Nanobody variants against late endosomal/lysosomal adaptor and MAPK and MTOR activator 5

The target is late endosomal/lysosomal adaptor and MAPK and MTOR activator 5 from Mollusca, or possibly one domain of it.

Target sequence: MEKSLEKHLEETFKIPGVSGIICTDEQGLCLASKGVSNSNCSGSIASVAQQAEHLRKTSNSPSIYIESENGNLLIGRRENITMAIFKSD

Starting nanobody, numbered sequentially along the chain: QVQLQESGGGLVQAGGSLRLSCAASGYIEDFILVGWYRQAPGKEREFVAAILLGVFPYYADSVKGRFTISRDNAKNTVYLQMNSLKPEDTAVYYCAAQRFSGRRLRHYWGQGTQVTVSS

Here is the predicted structure of the unmutated complex.
Amino acid sequence: MEKSLEKHLEETFKIPGVSGIICTDEQGLCLASKGVSNSNCSGSIASVAQQAEHLRKTSNSPSIYIESENGNLLIGRRENITMAIFKSD
Amino acid sequence: QVQLQESGGGLVQAGGSLRLSCAASGYIEDFILVGWYRQAPGKEREFVAAILLGVFPYYADSVKGRFTISRDNAKNTVYLQMNSLKPEDTAVYYCAAQRFSGRRLRHYWGQGTQVTVSS
């Protein structure tokens, strides 16, 4: 049996300020989440990552940093999986 | 499968420096996370430093300004430069990486390298 995806995310949560993580498939369906009470934004996260590939054509998908007064968001795409990391700092 | 091999640990006096290396068997550009965690005896493993999504370095508050994480993609190696070492930095340091294999997130650990800082 594979360990739950959420257990594998525990080490990422040890990074200061990480408050949530969402992983999505190619269509934006939430595959896993931790520390997020609502994953309704998984479709938007996947769409942002997908559109970023159209703006910058690189060997890997571009990494995206969104800075706001209410927190920061890191988005990246690997192996057709999109990961979003929410940081409160 | 990803194999991670740490090197560069040892005994050093307080105020000294060490550089840890972590050689990876996969392409480190593909990792969601690659970095360093440490565990002192009787304590939980704690975060030290990591590069997220290939580009974003993050540090624990206790090491900011003293430690620098970097990578060399050509050598498939991640480094941790540790300066101004303190006895509190004494721990086994583990290289860690996360990568998707299909739809499964995999977390890999090295075997660890001991860092001992004498006062």

All structures and outcomes here are computed rather than measured, with each effect judged by comparing predicted interfaces.

Step 1. The starting nanobody serves as the reference, the best design so far, on which each mutation is made. R103K changes a CDR3 arginine that forms a salt bridge with D25 in a target loop. The variant performs about equally in silico, and the reference stays. The lysine gives up the bridge and rests against target I81, suggesting that the charge pair is dispensable or that nonpolar contact offsets its loss.

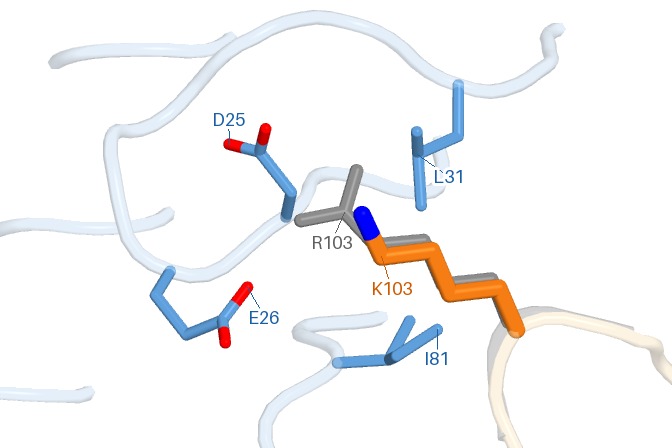
R103K with target D25, E26, L31 and I81; in close-ups the old side chain is gray, the new one orange and the target's residues blue. In every panel, a dashed line is a polar contact in that particular model; the description keeps to bonds found in a majority of the models.

Step 2. Y58R replaces a CDR2 tyrosine lying against the target strand residues L74 and K87. The modelled interface improves, and this variant becomes the reference. The arginine contacts target I15, hydrogen-bonds to the backbone of P16 and forms a salt bridge with D89, although it sits near the like charge of K87. Elsewhere, binder I32 reaches target R78, and binder L52 and L53 reach target I85. Framework residues Y37 and F47 lose contact with target K14, and Y37 also loses its hydrogen bond to the target's E11 backbone. The gain may owe as much to this wider resettling as to the arginine's own contacts.

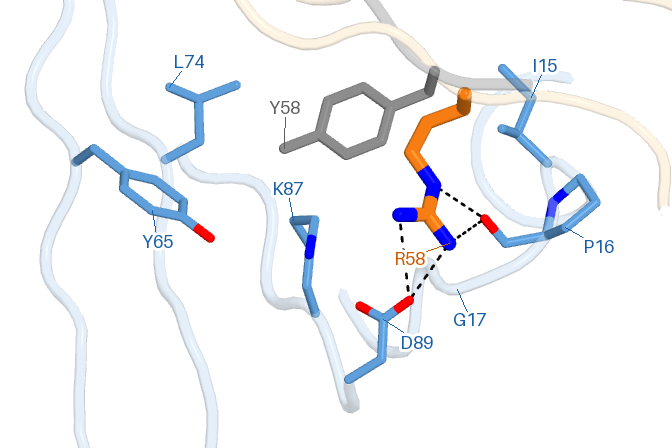
Y58R among target I15, P16, L74, K87 and D89.

Step 3. In CDR1, I32V shortens a side chain that leans on target R78 and M83. Predicted binding is essentially unchanged, so the reference keeps isoleucine. Valine reaches the same strand residues, which implies that the extra methyl group of isoleucine adds little.

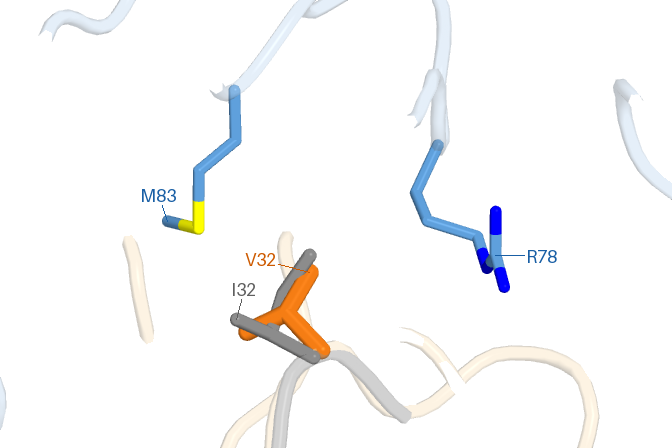
I32V beside target R78 and M83.

Step 4. F100K substitutes lysine for a CDR3 phenylalanine nestled among target L5, E79, I81 and M83. The variant underperforms severely in silico and is set aside. No reliable binding arrangement emerges, so the lysine's contacts cannot be described. A charged amine is probably a poor replacement for an aromatic ring on this largely hydrophobic patch, even with E79 nearby.

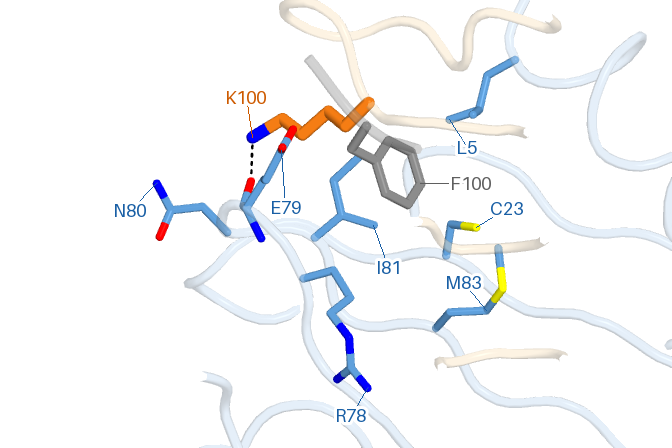
F100K with target L5, C23, E79, I81 and M83.

Step 5. Y59L alters a CDR2 tyrosine that only grazes target P16. The modelled interface holds steady, and the mutation is not carried forward. Leucine is just as marginal a neighbour of P16, consistent with a position that contributes little directly to recognition.

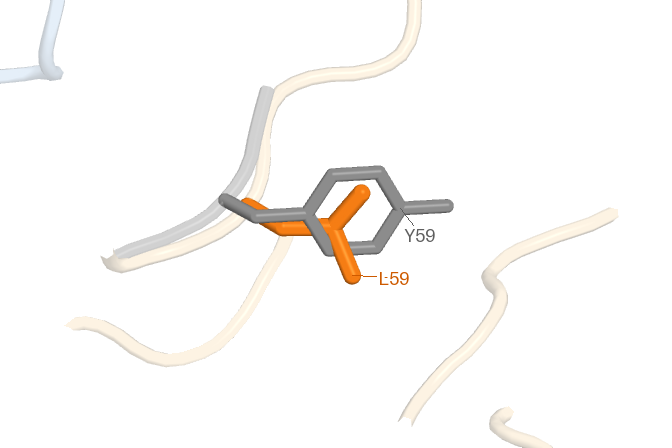
Y59L, with no target residue near enough to be drawn.

Step 6. V55E puts an acid in place of a CDR2 valine that touches S63 in a target loop. The variant neither outperforms nor underperforms in silico, and valine stays. Glutamate maintains the S63 contact, while neighbouring binder F56 loses touch with target K87. A small polar partner such as serine can plausibly accept either side chain.

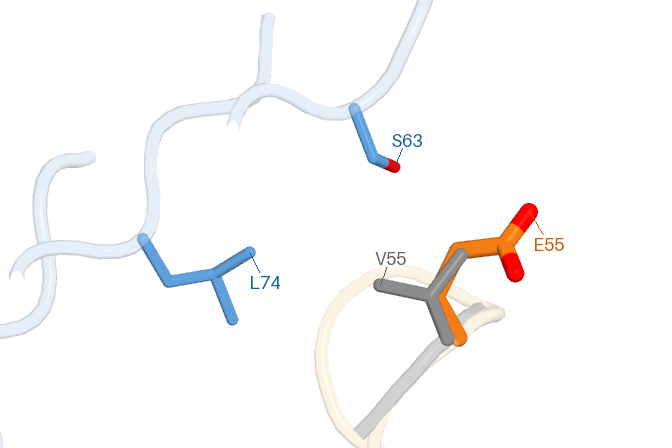
V55E near target S63 and L74.

Step 7. I32Y places a large aromatic residue where the CDR1 isoleucine meets target R78 and M83. Binding is predicted to be about as tight as before, leaving the reference unchanged. Tyrosine retains those partners, adds target R77 and hydrogen-bonds to the backbones of R78 and I81. However, binder D30 now lies near the like charge of target E79, and binder F56 parts from target Y65. These gains and costs may cancel.

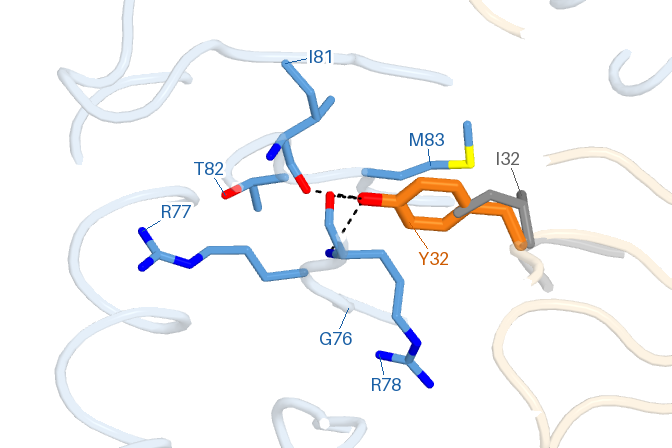
I32Y with target R77, R78, I81 and M83.

Step 8. F56L exchanges a CDR2 phenylalanine that lies across the target strand residues Y65, L74 and K87. This variant outperforms the reference in silico and takes its place. Leucine keeps L74 and K87 but does not reach Y65. The contacts alone do not explain the gain, though a smaller aliphatic side chain may fit this surface more easily than a rigid ring.

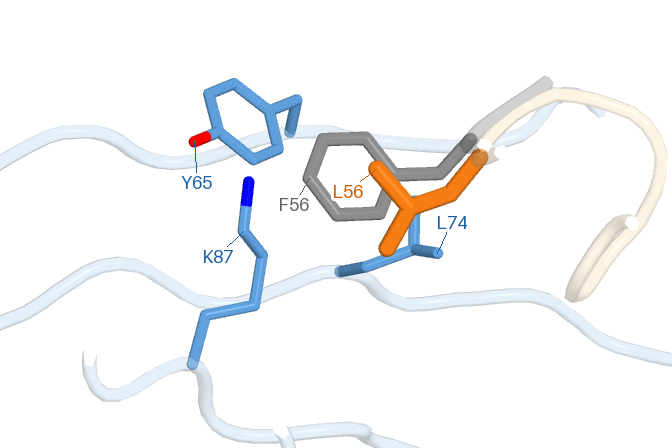
F56L against target Y65, L74 and K87.

Step 9. R58K swaps one basic residue for another where the binder's arginine engages target I15, the P16 backbone and D89, close to K87. There is no appreciable change in the modelled interface, and arginine is retained. Lysine reproduces the whole pattern, including the salt bridge, so nothing here appears to depend specifically on the guanidinium group.

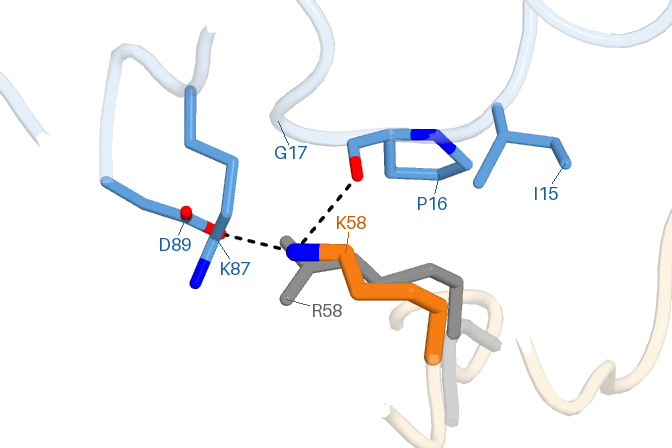
R58K among target I15, P16, K87 and D89.

Step 10. L53Y enlarges a CDR2 leucine whose side chain sits on target L74, G76 and I85 and whose backbone hydrogen-bonds to S63 and R78. The variant is predicted to bind far more weakly and is dropped. Tyrosine contacts L74, G76, R78 and M83, but the backbone bond to R78 disappears, and both it and binder L52 are out of contact with I85. New contacts from binder R58 to target K87, and from binder H107 to target H8 and E11, do not compensate. The ring is probably too bulky to let CDR2 seat closely on the strands.

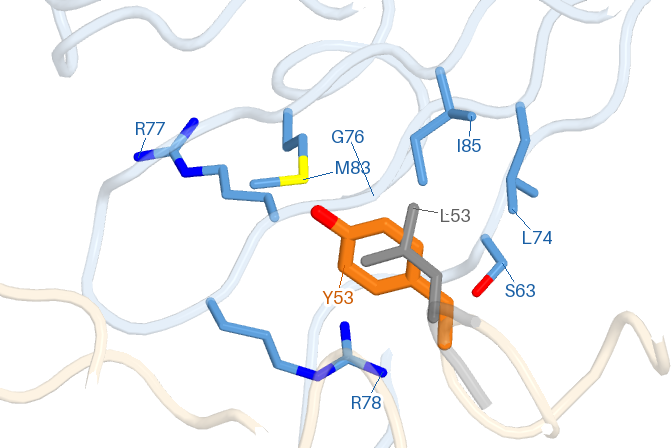
L53Y with target S63, L74, G76, R78, M83 and I85.

Step 11. F100K and R103V are made together in CDR3. In the reference, the phenylalanine rests on target E79, I81 and M83, while the arginine pairs with D25 and touches L31. The modelled interface deteriorates sharply, and neither mutation is kept. The complex is too uncertain for new contacts to be assigned. Since F100K alone has a similar effect in step 4, it could account for the result, and the effect of R103V remains unknown.

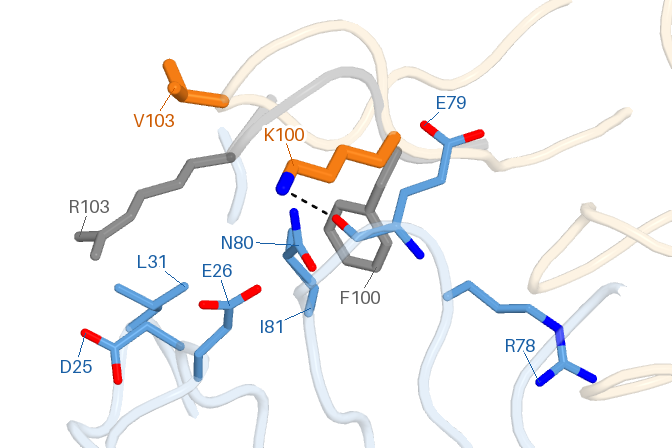
F100K and R103V with target D25, L31, E79 and I81.

Step 12. E29T changes a CDR1 glutamate that hydrogen-bonds through its backbone to target N60 and R78. In silico the variant is level with the reference, which stands. Threonine preserves the bond to R78 and loses the one to N60. Because the position works through its main chain, the identity of the side chain probably matters little.

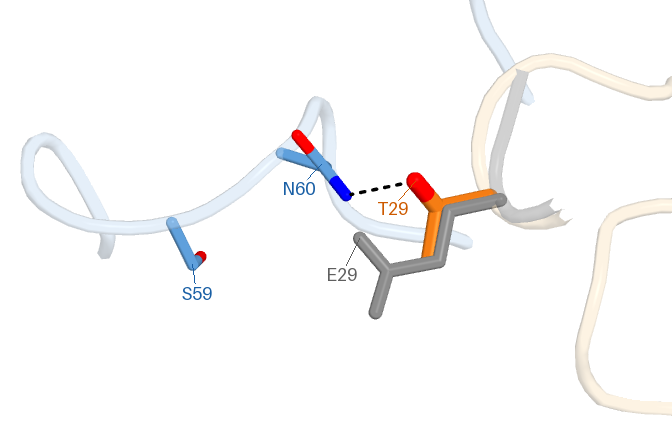
E29T near target S59 and N60.

Step 13. Q98E introduces a charge at a CDR3 glutamine that makes only glancing contact with the target helix at H8, E11 and T12. Predicted affinity stays about the same, and glutamine remains. The glutamate hydrogen-bonds to T12, and binder L33 gains contact with target I15. Any benefit may be offset by the cost of bringing a carboxylate toward target E11.

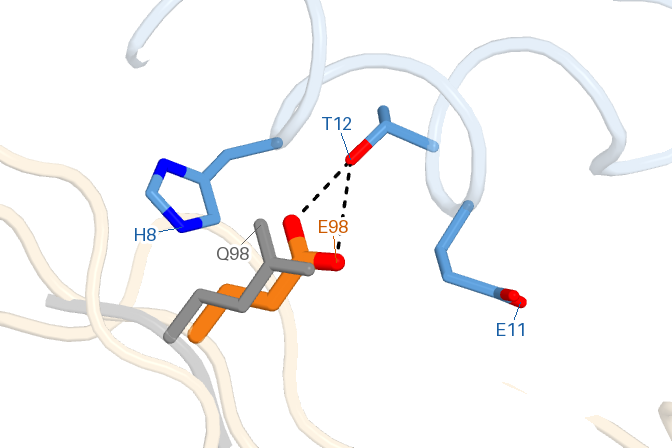
Q98E beside target H8, E11 and T12.

Step 14. R103Q removes the charge from the CDR3 arginine that bridges to target D25 and lies against L31. The modelled interface is neither better nor worse, so the reference is retained. Glutamine touches target L31 and I81, and binder H107 gains a hydrogen bond to target H8. As in step 1, other contacts seem able to stand in for the salt bridge.

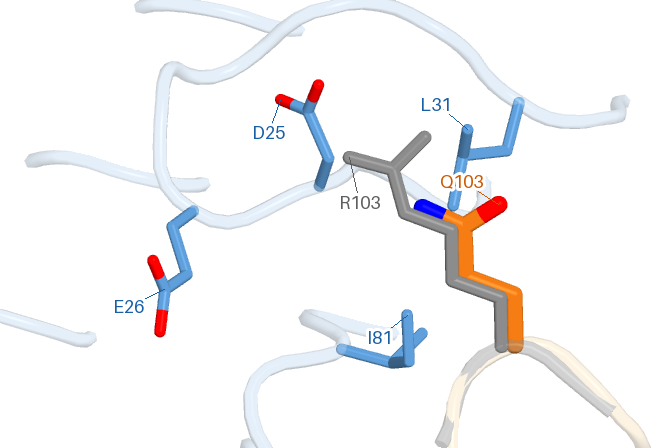
R103Q with target D25, E26, L31 and I81.

Step 15. Q98A and H107L together replace polar CDR3 residues facing the target helix: the glutamine brushes H8, E11 and T12, and the histidine lies against H8. The double mutant underperforms by a wide margin in silico and is discarded. Alanine makes no consistent contact, leucine still meets H8, and binder L52 gains target I15. These modest shifts do not readily explain so large a loss. The helix may need polar partners, or CDR3 may need these residues for its shape, but neither mutation can be singled out.

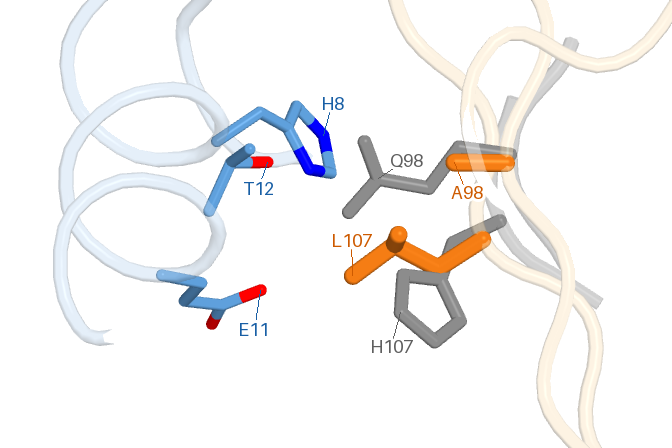
Q98A and H107L alongside target H8, E11 and T12.

Step 16. D30Q in CDR1 is combined with R58V in CDR2. The aspartate hydrogen-bonds to target N60, while the arginine engages target I15, P16 and D89 near K87. The variant is predicted to bind more tightly, and both mutations enter the reference. Q30 only skims target R78, and V58 keeps just the I15 contact. Binder L56 now reaches target Y65, and binder R99 forms a salt bridge with target E79, whereas binder E29 loses its bond to target N60 and binder L53 its contact with target I85. Removing a positive charge near K87, or a negative one in the region of E79, may help, but the contributions cannot be separated.

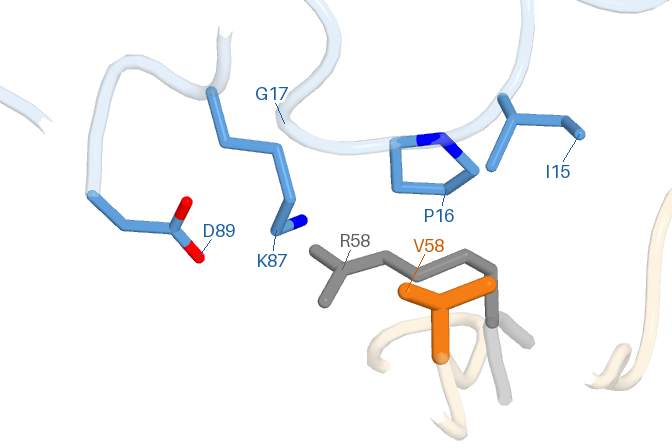
R58V among target I15, P16, K87 and D89.

Step 17. R104K alters a CDR3 arginine that lies along target E2 and forms a salt bridge with it. The variant roughly matches the reference in silico and is not adopted. Lysine loses E2 and is left with a faint contact to target L5. The bridge, near the end of the target chain, may be too exposed or mobile to contribute much.

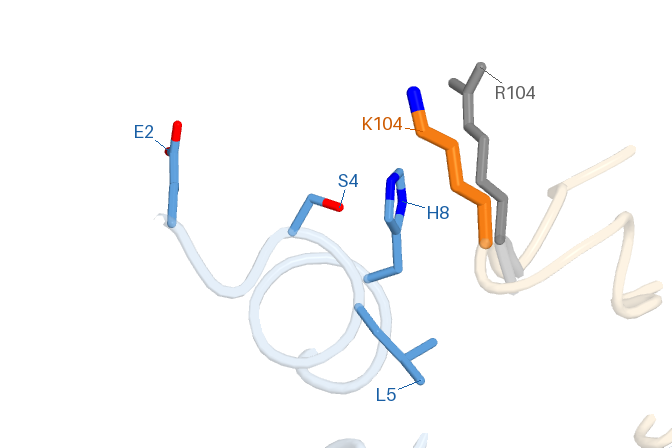
R104K with target E2, S4, L5 and H8.

Step 18. E29Y and Q30H change adjacent CDR1 residues, the first bonded through its backbone to target R78 and the second only just reaching it. Predicted binding hardly moves, and the reference stays. Tyrosine keeps the backbone bond, lies against target N60 and R78, and hydrogen-bonds to the backbones of S61 and S63. Histidine adds a hydrogen bond to N60. Such polar contacts may merely replace bonds to water, giving little net gain.

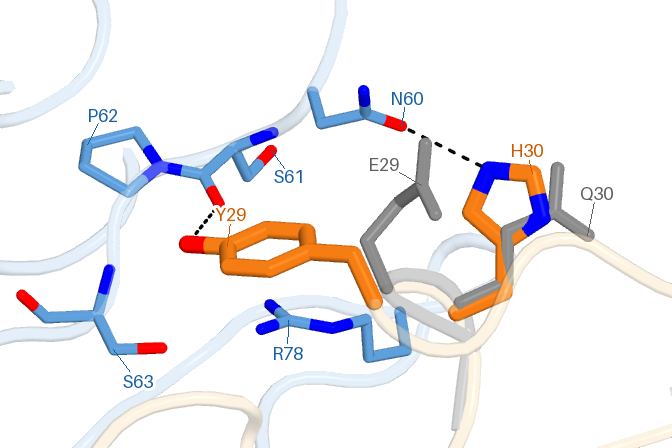
E29Y and Q30H with target N60, S61, S63 and R78.

Step 19. L56F restores phenylalanine where the CDR2 leucine touches target Y65, L74 and K87. The modelled interface deteriorates, so leucine is kept. The ring has the same partners, but binder L53 gains contact with target I75 and stops resting against R78. Together with step 8, this suggests that leucine fits better, perhaps because the larger ring disturbs the seating of the loop.

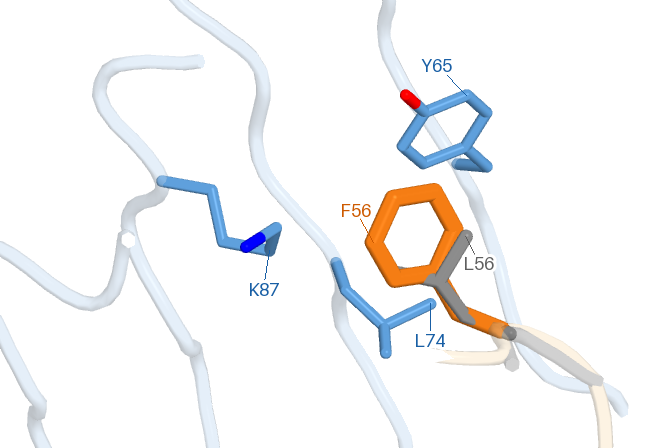
L56F against target Y65, L74 and K87.

The best design overall is the reference set in step 16. It differs from the starting nanobody by D30Q, F56L and Y58V, far outperforms it in silico, and has a confidently predicted interface.

Final sequence: QVQLQESGGGLVQAGGSLRLSCAASGYIEQFILVGWYRQAPGKEREFVAAILLGVLPVYADSVKGRFTISRDNAKNTVYLQMNSLKPEDTAVYYCAAQRFSGRRLRHYWGQGTQVTVSS

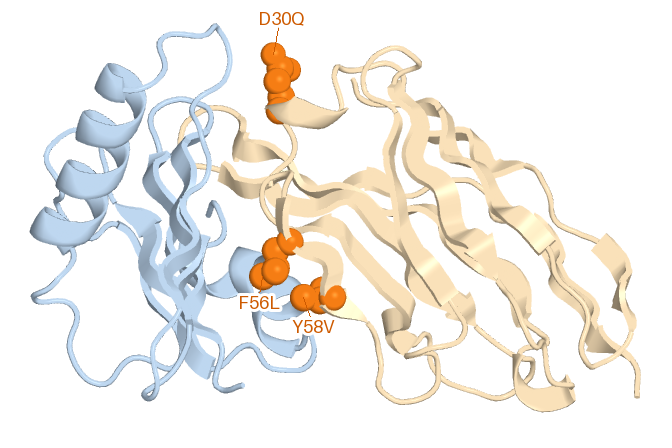
The whole final complex, with the target pale blue, the binder pale orange and the side chains that differ from the start as orange spheres.

For this target, the predictions favor a binder that covers the strands with hydrophobic side chains of well-matched size. Binder F100 lies on target I81 and M83, and binder L53 sits on target L74 and G76 while its backbone bonds to S63 and R78. Leucine is preferred to phenylalanine at binder position 56. At position 58, arginine is preferred to tyrosine and lysine does about as well as arginine, while valine against target I15 does best, though it is tested only alongside Q30. Facing the target helix, the predictions favor keeping H107 together with glutamine or glutamate at position 98.

Binder positions 29, 32, 55, 59, 103 and 104 tolerate the single mutations tried, and extra hydrogen bonds or salt bridges do not by themselves bring tighter predicted binding. The changes to avoid are lysine at position 100, tyrosine at 53, phenylalanine at 56, and the joint replacement of the polar residues at 98 and 107 with nonpolar ones.